# Side-chain changes in a minibinder against a Robinsoniella phosphatase

The target is the tyrosine specific protein phosphatases domain-containing protein from Robinsoniella, possibly just one domain of it, and the binder is a helical minibinder of 92 residues.

Target sequence: MMVNGQRIVLEGVPNARDLGGYLTEDGRVIKTHRLIRSGALWNLTKKDQEILIREYEVKTDIDFRSHMEADQKPDPKLPGVRYVQIPIIDESAAGITRENVNGLEDMILKASDYILKSSKAAGEFMKKTYRDLVTNEYSIAQYHKFFDTVSSHEEGAVLWHCSVGKDRAGVGAALVLLALGVPRDTIMEDYLRTNQFLKEETEHLIAAVAKVHNSPELLKAAAEINGVCREYLETVFQAMDENWGSADKFLEEQLGLTSEKREQWTERFTELPEIYR

Starting binder sequence: KMNKKEIAIAVIEFILLMYSQFNNDKIVLSAAKIFLEKLKEYKKKNGGDDDDQEFIEKLIKILEELLEEGKDNPDGLFERFLEKLKKELEKD

Computed backbone of the complex, before any changes:
């Protein structure tokens, strides 16, 4: 039986899934109950917490959100779970450091400029934002810390999340799956499943926007903004290939994934398929 | 260079972009402050049609109202923005 990124059904958290069941290029399969991606956990019910802690054996909760996001919607305290905050996007105010030109404020300024130029600019802005996640020194350093945290994790499952679980957490998932040798087409399939998991939220958003202005072009843009598009993750793959020659070089040189660490990840997070055991 | 409808769409898309990435009212409020300044700059640089200029001023006032309201009550900011914008668009 093959399980490909099984949804974790939670009452208070959309877009949660177990990355177990994906096949690697060398014929191994990712273990279930070890690698979990999600949206923010602030609204977990007690039942949801039991599912994550007892059924999925979560032991490490990695929060990719900024301090501003986490302070407003903090993760609940989960018994026996280590919480680690690793903000992927630098939220430093411009007055703190001039070197933070690719942080949150700069992102907002650029979004404003893009949007005021053209109604088609949202997609181009999102592609730029995705590219920046793997070319921006701050974000690279934070994904490096993410890889270090996964490498030092010894028991149970690692869960990582952002606010919605689609962009920062989705790129994090892509990087982990690349590290484990999952083919890019499979990684893209996992990435795009976010649209299925957010379908109801997107439909409600589209309905609200349509009441103001019922333009097919706007409603399509709203759906694309609320979800994910293939082109966003393709830009990440292209950036790694262009700047480092390959994803493997990026993982090694920028995220510290040595051959020894990659072997440890393979032993910890993958297994031979059931038919060979 | 954008007409009235294009500017309205742009503001909707901007707010959507911020919520879709962060789902955080305080970040969206901070983003709205920055966007408001950019919209004011856009108005100055684009002398254009009087109707478009008047509409940009109305959008500026809507954003200013949302920023003030959001200080005390950040809930449902996007829905409130959409309601205010719909009301302005119906006046034509």
């Amino acid at each position: 039986m093959m399980v490909n990124g099984q949804r974790i059904v939670l009452e208070g958290v959309p877009n949660a899934r177990d990355l177990g069941g994906y096949l690697t290029e060398d014929g191994r399969v990712i273990k279930t109950h070890r690698l979990i991606r999600s949206g923010a956990l602030w609204n977990l019910t007690k039942k949801d917490q039991e599912i994550l802690i007892r059924e999925y054996e979560v032991k490490t909760d990695i929060d990719f959100r900024s301090h501003m996001e986490a302070d407003q919607k903090p993760d609940p305290k989960l018994p026996g779970v280590r919480y680690v905050q690793i903000p992927i996007i630098d939220e430093s105010a411009a007055g703190i450091t001039r070197e933070n030109v690719n942080g949150l404020e700069d992102m907002i300024l650029k979004a404003s400029d893009y949007i005021l130029k053209s109604s088609k600019a949202a997609g181009e802005f999102m592609k730029k934002t995705y590219r920046d996640l793997v070319t921006n020194e701050y974000s690279i350093a934070q994904y490096h810390k993410f890889f270090d945290t996964v490498s030092s994790h010894e028991e149970g499952a690692v869960l990582w999340h952002c606010s919605v679980g689609k962009d920062r957490a989705g790129v994090g998932a892509a990087l982990v799956l690349l590290a484990l040798g999952v083919p890019r087409d499979t990684i893209m399939e996992d990435y795009l499943r976010t649209n299925q998991f957010l379908k109801e939220e997107t439909e409600h958003l589209i309905a609200a926007v349509a009441k103001v202005h019922n333009s097919p072009e706007l409603l399509k843009a709203a759906a694309e903004i609320n979800g994910v598009c293939r082109e966003y993750l393709e830009t990440v793959f292209q950036a790694m290939d262009e700047n480092w020659g390959s994803a493997d070089k990026f993982l090694e040189e920028q995220l510290g994934l040595t051959s020894e660490k990659r072997e440890q990840w393979t032993e910890r997070f993958t297994e031979l398929p059931e038919i060979y055991r | 260079k954008m007409n009235k409808k294009e500017i309205a769409i742009a503001v909707i898309e901007f707010i959507l972009l911020m919520y879709s990435q962060f789902n955080n009212d305080k970040i969206v409020l901070s983003a709205a402050k920055i966007f408001l300044e950019k919209l004011k700059e856009y108005k100055k640089k684009n002398g254009g049609d009087d109707d478009d200029q008047e509409f940009i001023e109305k959008l500026i006032k809507i954003l200013e109202e949302l920023l003030e309201e959001g200080k005390d009550n950040p809930d449902g900011l996007f829905e409130r923005f959409l309601e205010k914008l719909k009301k302005e668009l119906e006046k034509d």

The site is mostly helical. Binder helix 1 lies between two stretches of the target, one running from Leu104 to Met126 and the other from Leu205 to Ile225. Helix 2 flanks the first stretch, and helix 4 flanks the second. The end of helix 1 and the turn after it reach the target's Glu69, Gln72, Lys73, Ser163 and Arg168.

All structures here are computed, and every effect on binding is a prediction drawn from them, not a measurement. Each step is made on, and compared with, the best design so far, called the baseline.

## 1. Aspartate 72 to glutamate

Changing binder aspartate 72 to glutamate is predicted to leave binding about the same. The position is on helix 3, and neither side chain makes lasting contact with the target. A slightly longer acid of the same charge probably has little to influence there. The starting design remains the baseline.

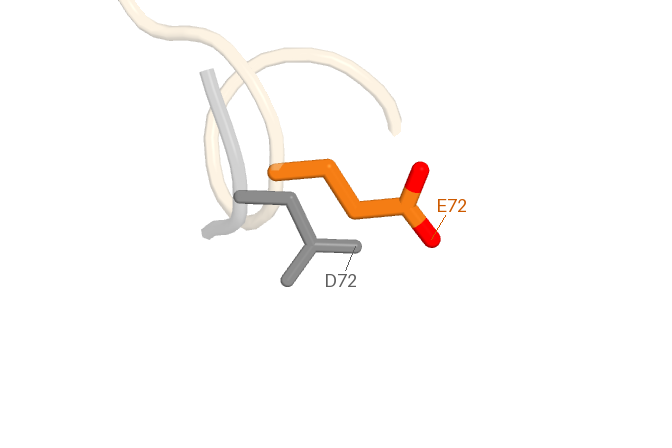
Aspartate 72 (gray) to glutamate (orange), with no target residue near enough to be drawn in the blue used for the target in close-ups. The close-ups each come from a single predicted structure, whose polar contacts are dashed; some don't hold up in repeat predictions, and the text doesn't count them.

## 2. Methionine 18 to phenylalanine

With methionine 18 changed to phenylalanine, the design is expected to be a stronger binder. Met18, on helix 1, only grazes the target's Ile108 and Ala111. Phe18 rests against both and also reaches target Met107 and Phe125. A broad, rigid ring seems to fill this hydrophobic hollow better than a thin, flexible chain.

Neighboring contacts shift too: target Ile115 passes from binder Leu17 to Phe14, and binder Ser20 gains target Asn226. Phe18 is carried forward.

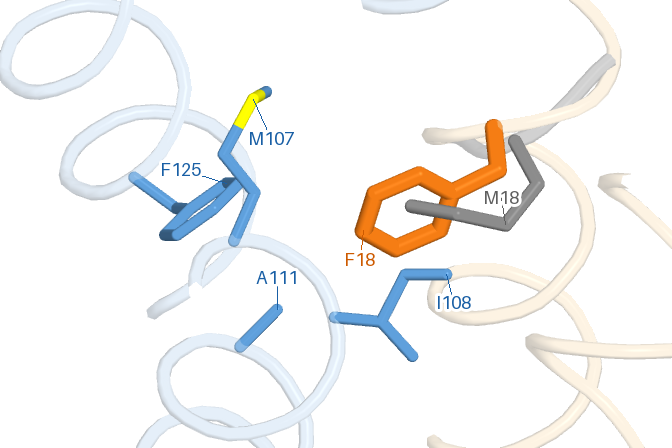
Methionine 18 to phenylalanine, with target Met107, Ile108, Ala111 and Phe125.

## 3. Glutamate 13 to valine

The change of glutamate 13 to valine is predicted to boost binding. On binder helix 1, Glu13 lies against the target's Ala122, Ala221 and Ile225, and Val13 keeps only Ile225. None of these side chains can pair with a carboxylate, so the benefit may come from no longer holding a charge in nonpolar surroundings.

Nearby, binder Ile9 gains target Ser119, and binder Leu17 trades target Ala122 for Ile115. Val13 joins the baseline.

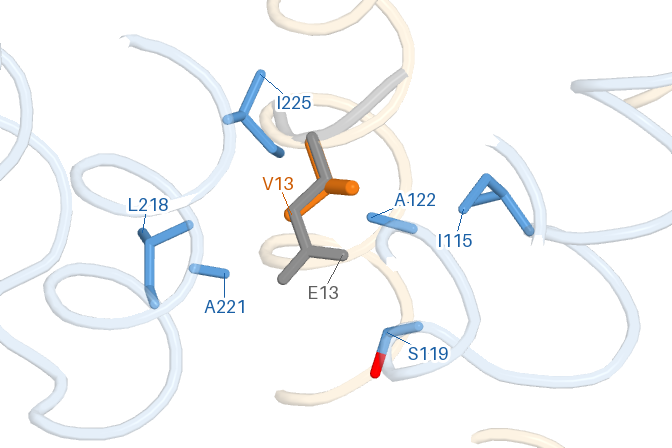
Glutamate 13 to valine, among target residues including Ala122, Ala221 and Ile225.

## 4. Phenylalanine 22 to lysine and alanine 31 to isoleucine

Changing phenylalanine 22 to lysine along with alanine 31 to isoleucine is expected to give a much weaker binder. The modeled complex is too uncertain to say what either new residue touches.

In the baseline, Phe22 ends helix 1 among the target's Glu69, Ile89, Leu104, Met107 and Arg168, with a backbone hydrogen bond to Ser163. Ala31, on helix 2, sits against target Ile108. Lysine may put a charge into a partly hydrophobic pocket, and isoleucine may crowd a tight spot, but this step cannot separate the two. Neither change is kept.

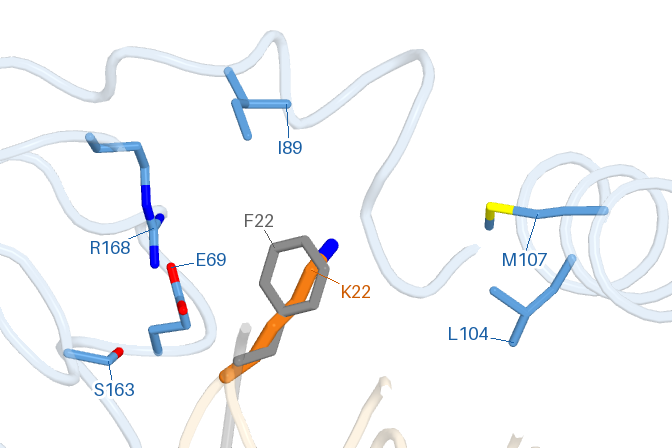
Phenylalanine 22 to lysine, with target Glu69, Ile89, Leu104, Met107, Ser163 and Arg168.

## 5. Methionine 2 to valine

Taking methionine 2 to valine is predicted to diminish binding. Met2 reaches from the binder's opening loop to target Leu116, whereas Val2 finds no consistent partner. Binder Tyr42 also loses Leu116, and gains elsewhere, including binder Lys38 meeting that same leucine, do not make up the difference. Valine is probably too short to cover this hydrophobic patch, and Met2 stays.

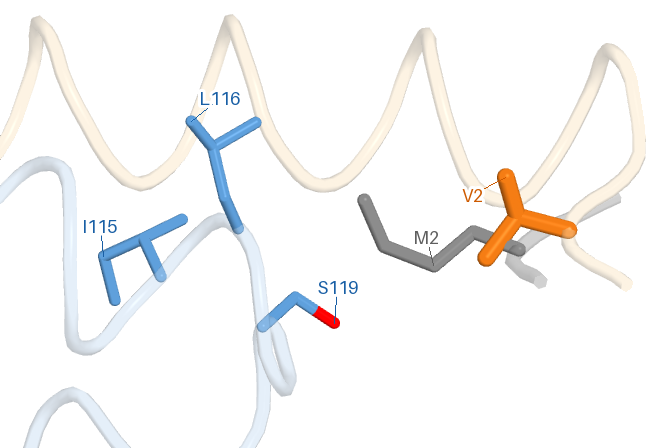
Methionine 2 to valine, with target Ile115, Leu116 and Ser119.

## 6. Phenylalanine 18 to tyrosine

A weaker binder is expected when phenylalanine 18 is changed to tyrosine. Tyr18 still lies against target Ile108 and Ala111, and it forms a hydrogen bond to the backbone of Met107. However, the ring's packing with target Met107 and Phe125 is gone, and binder Phe22 loses Met107 as well.

The hydrogen bond apparently does not repay the cost of burying a hydroxyl and disturbing the hydrophobic fit. The baseline keeps Phe18.

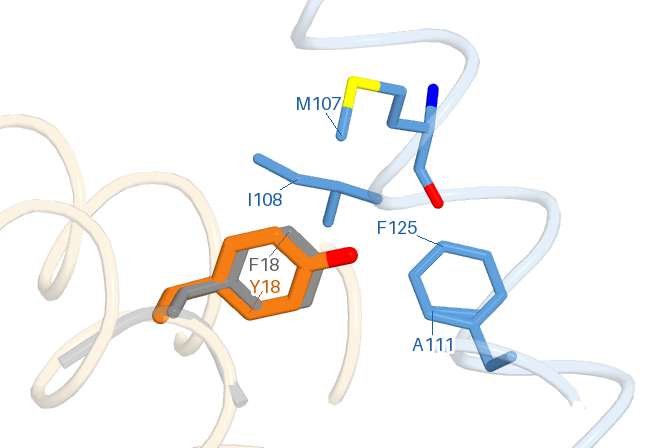
Phenylalanine 18 to tyrosine, with target Met107, Ile108, Ala111 and Phe125.

## 7. Valine 13 to isoleucine and phenylalanine 35 to methionine

Together, valine 13 to isoleucine and phenylalanine 35 to methionine make little difference to predicted binding. Where Val13 touches target Ile225, Ile13 touches Ser119, Leu218 and Ala221. On binder helix 2, Met35 meets target Leu116 just as Phe35 does.

Both positions stay hydrophobic, which may explain the tolerance, although opposing effects could also be canceling. The baseline is unchanged.

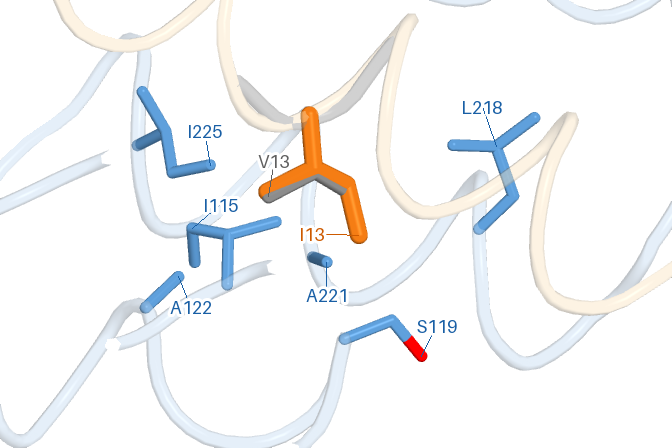
Valine 13 to isoleucine, among target residues including Ser119, Leu218, Ala221 and Ile225.

## 8. Phenylalanine 14 to valine and leucine 85 to methionine

The design that pairs phenylalanine 14 to valine with leucine 85 to methionine is expected to be a stronger binder. On helix 1, Phe14 spans the target's Ile108, Ala111, Ser112 and Ile115, while Val14 touches only Ile115. On helix 4, Leu85 sits against target Val212, which Met85 merely brushes.

Both changed residues lose contact, so their own packing does not explain the result. Among their neighbors, though, binder Phe18, Ile34 and Phe35 gain target Leu104, Glu105 and Ser112, respectively. Removing a bulky ring may let the helices settle more favorably, but neither change is tested alone and the credit belongs to the pair. Both are carried forward.

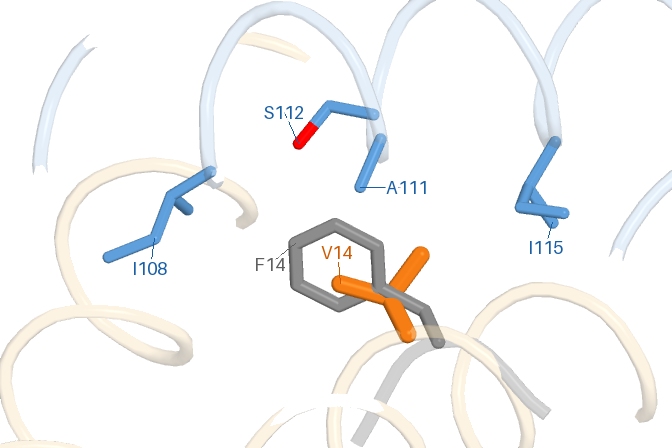
Phenylalanine 14 to valine, with target Ile108, Ala111, Ser112 and Ile115.

## 9. Lysine 5 to serine

Predicted binding holds roughly steady on changing lysine 5 to serine. Near the start of binder helix 1, Lys5 leans on target His213, and Ser5 hydrogen bonds to it instead. The two interactions appear to be of similar worth at this target loop. Lys5 remains in the baseline.

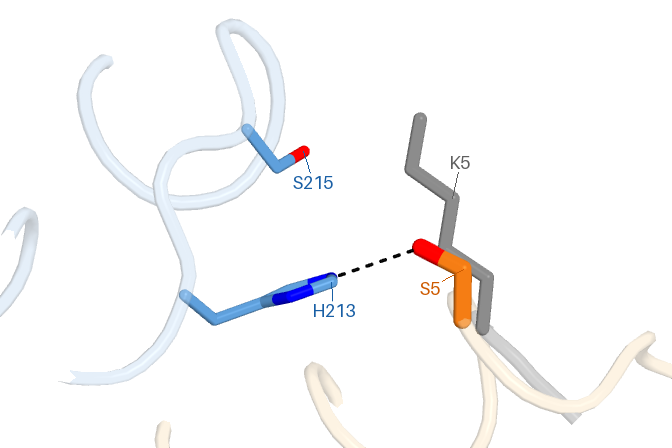
Lysine 5 to serine, with target His213 and Ser215.

## 10. Phenylalanine 22 to leucine

Changing phenylalanine 22 to leucine is predicted to diminish binding sharply. Leu22 touches only target Ile108, giving up the pocket formed by Glu69, Ile89, Leu104, Met107 and Arg168 and the backbone hydrogen bond to Ser163. The losses spread along helix 1, as binder Phe18 parts from target Leu104 and Met107, and binder Leu17 from target Met126.

Hydrophobicity alone seems insufficient here: the ring's size and flat shape probably seat this whole end of the helix. Losing the ring could also account for step 4, though Ile31 may have contributed there. Phe22 is retained.

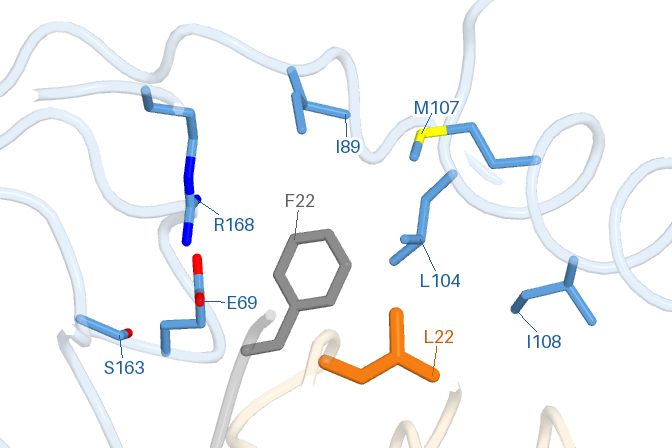
Phenylalanine 22 to leucine, among target residues including Ile89, Leu104, Met107, Ile108 and Arg168.

## 11. Aspartate 25 to alanine

With aspartate 25 changed to alanine, the design is expected to bind about as well as the baseline. At the start of helix 2, Asp25 lies against target Gln72 and hydrogen bonds to it through both side chain and backbone. Ala25 keeps just the backbone bond. The side-chain bond seems to add little, perhaps because water competes for both partners. The change is not adopted.

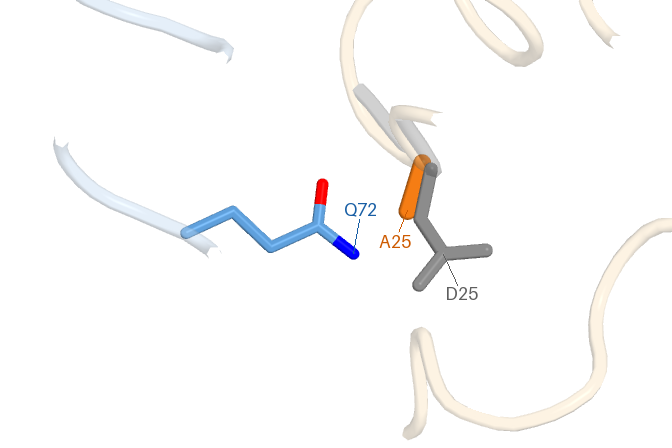
Aspartate 25 to alanine, with target Gln72.

## 12. Lysine 38 to phenylalanine

The change of lysine 38 to phenylalanine is expected to yield a weaker binder. From helix 2, Lys38 runs along target Leu109 and Ser112 and forms a salt bridge with Asp113. Phe38 touches all of these and adds target Leu116, but it cannot form the bridge.

Lysine likely suits this mixed surface because it offers a nonpolar stem and a charged tip, while the ring leaves the acid without its partner. Lys38 stays.

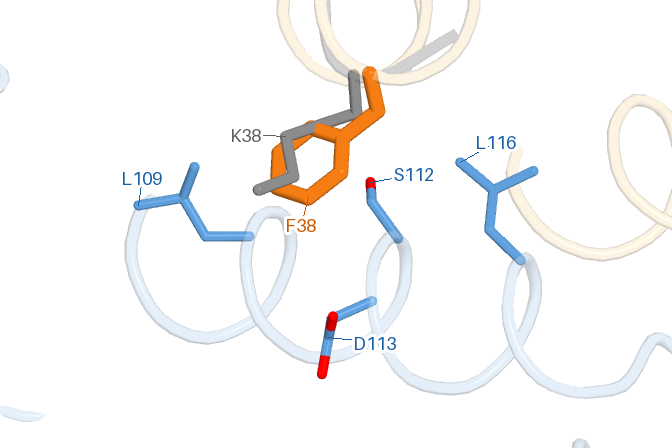
Lysine 38 to phenylalanine, with target Leu109, Ser112, Asp113 and Leu116.

## 13. Glutamine 21 to methionine

No clear shift in binding is predicted for glutamine 21 to methionine. Near the end of binder helix 1, either residue touches target Met126 and makes a backbone hydrogen bond to Arg168. Met21 also reaches target Met107 and Thr129, and the contacts do not show why that brings no benefit. The baseline keeps Gln21.

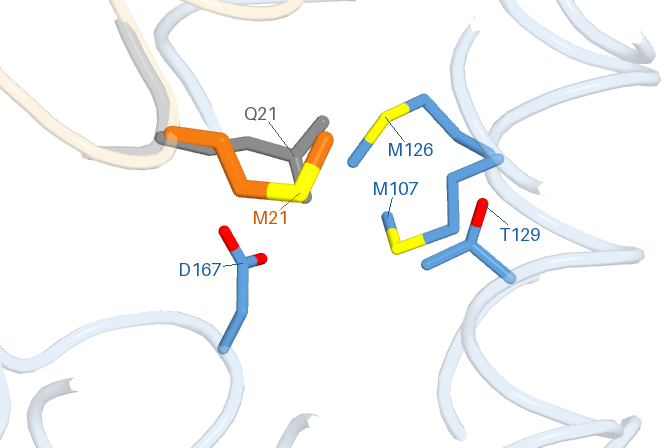
Glutamine 21 to methionine, with target Met107, Met126, Thr129 and Asp167.

## 14. Phenylalanine 18 to isoleucine

Taking phenylalanine 18 to isoleucine is predicted to diminish binding. Ile18 holds on to target Met107 and Ile108 but loses Leu104, Ala111 and Phe125, and binder Ser20 loses its hydrogen bond to target Asn226.

Methionine, tyrosine and isoleucine have each fared worse than phenylalanine, which suggests that this hollow favors a ring that is both large and wholly nonpolar. Phe18 remains.

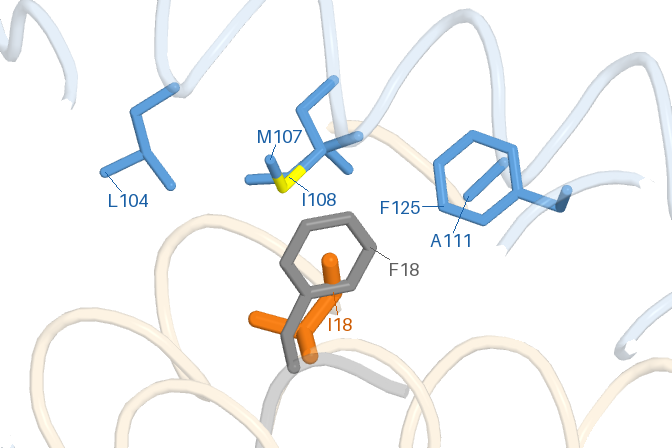
Phenylalanine 18 to isoleucine, with target Leu104, Met107, Ile108, Ala111 and Phe125.

## 15. Tyrosine 42 to arginine

After the change of tyrosine 42 to arginine, the design is expected to be a weaker binder. Tyr42, on helix 2, covers target Leu116, which Arg42 hardly reaches. Binder Lys38 also loses target Ser112, and binder Ile9 loses target Glu217.

A flexible, charged side chain is probably a poorer cover for leucine than an aromatic ring, echoing the lost Leu116 contacts of step 5. Tyr42 is kept.

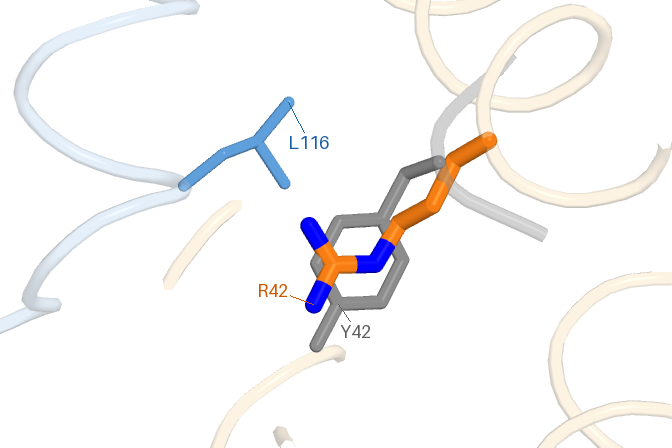
Tyrosine 42 to arginine, with target Leu116.

## 16. Lysine 26 to arginine

Changing lysine 26 to arginine leaves expected binding essentially level. Both side chains extend from early in binder helix 2 to rest on target Met68. Each is long and positively charged, so they plausibly do the same job. The baseline stands.

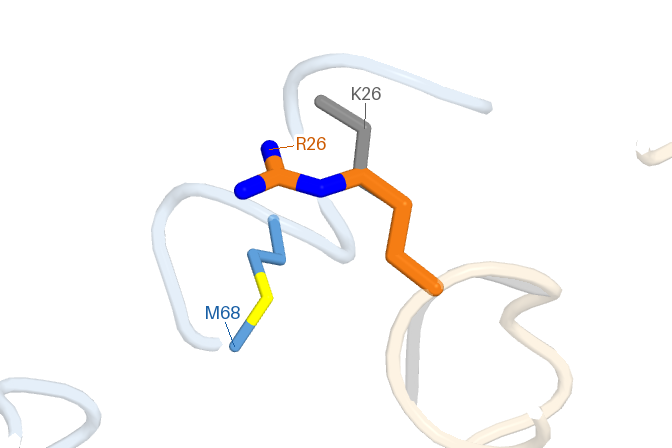
Lysine 26 to arginine, with target Met68.

## The resulting design

The best design is the baseline set in step 8. It carries glutamate 13 to valine, phenylalanine 14 to valine, methionine 18 to phenylalanine and leucine 85 to methionine. It is expected to be a much stronger binder than the starting design, and its interface is modeled with confidence.

Final binder sequence: KMNKKEIAIAVIVVILLFYSQFNNDKIVLSAAKIFLEKLKEYKKKNGGDDDDQEFIEKLIKILEELLEEGKDNPDGLFERFLEKMKKELEKD

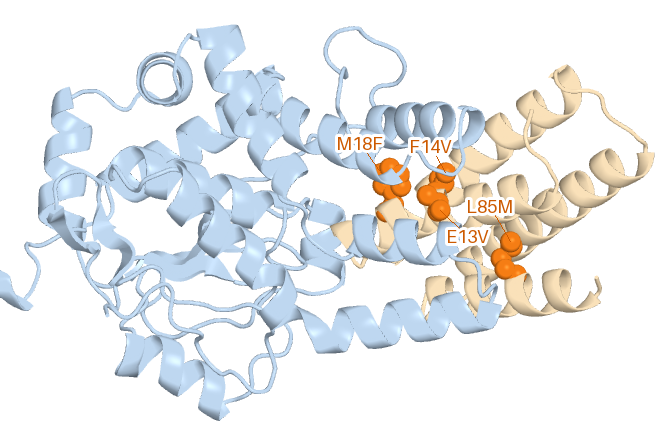
The whole final complex, with the target in pale blue, the binder in pale orange and the side chains that differ from the start as orange spheres.

## What this target wants from a binder

The predictions favor a helix anchored by two phenylalanines. Binder Phe22 fills the pocket around target Ile89, Leu104, Met107 and Arg168, and binder Phe18 fills the adjoining hollow by Ile108, Ala111 and Phe125. Binder Leu16 and Leu17, which were not varied, extend the hydrophobic face to target Ile225. At binder position 13, a nonpolar side chain is favored over glutamate. Valine is favored at 14, with the caveat that it was tried only alongside Met85.

Around this core, the predictions favor keeping target Leu116 covered by long nonpolar or aromatic side chains, here binder Met2 and Tyr42, and pairing target Asp113 with binder Lys38. Binder positions 5, 21, 25, 26 and 72 each tolerate the one alternative tried.

The changes to avoid, on these predictions, are losing either anchoring ring, adding a hydroxyl at 18, uncovering target Leu116 and trading the salt bridge for bulk. An extra contact or hydrogen bond is not enough by itself: the favored side chains are those whose shape and polarity match the surface they meet.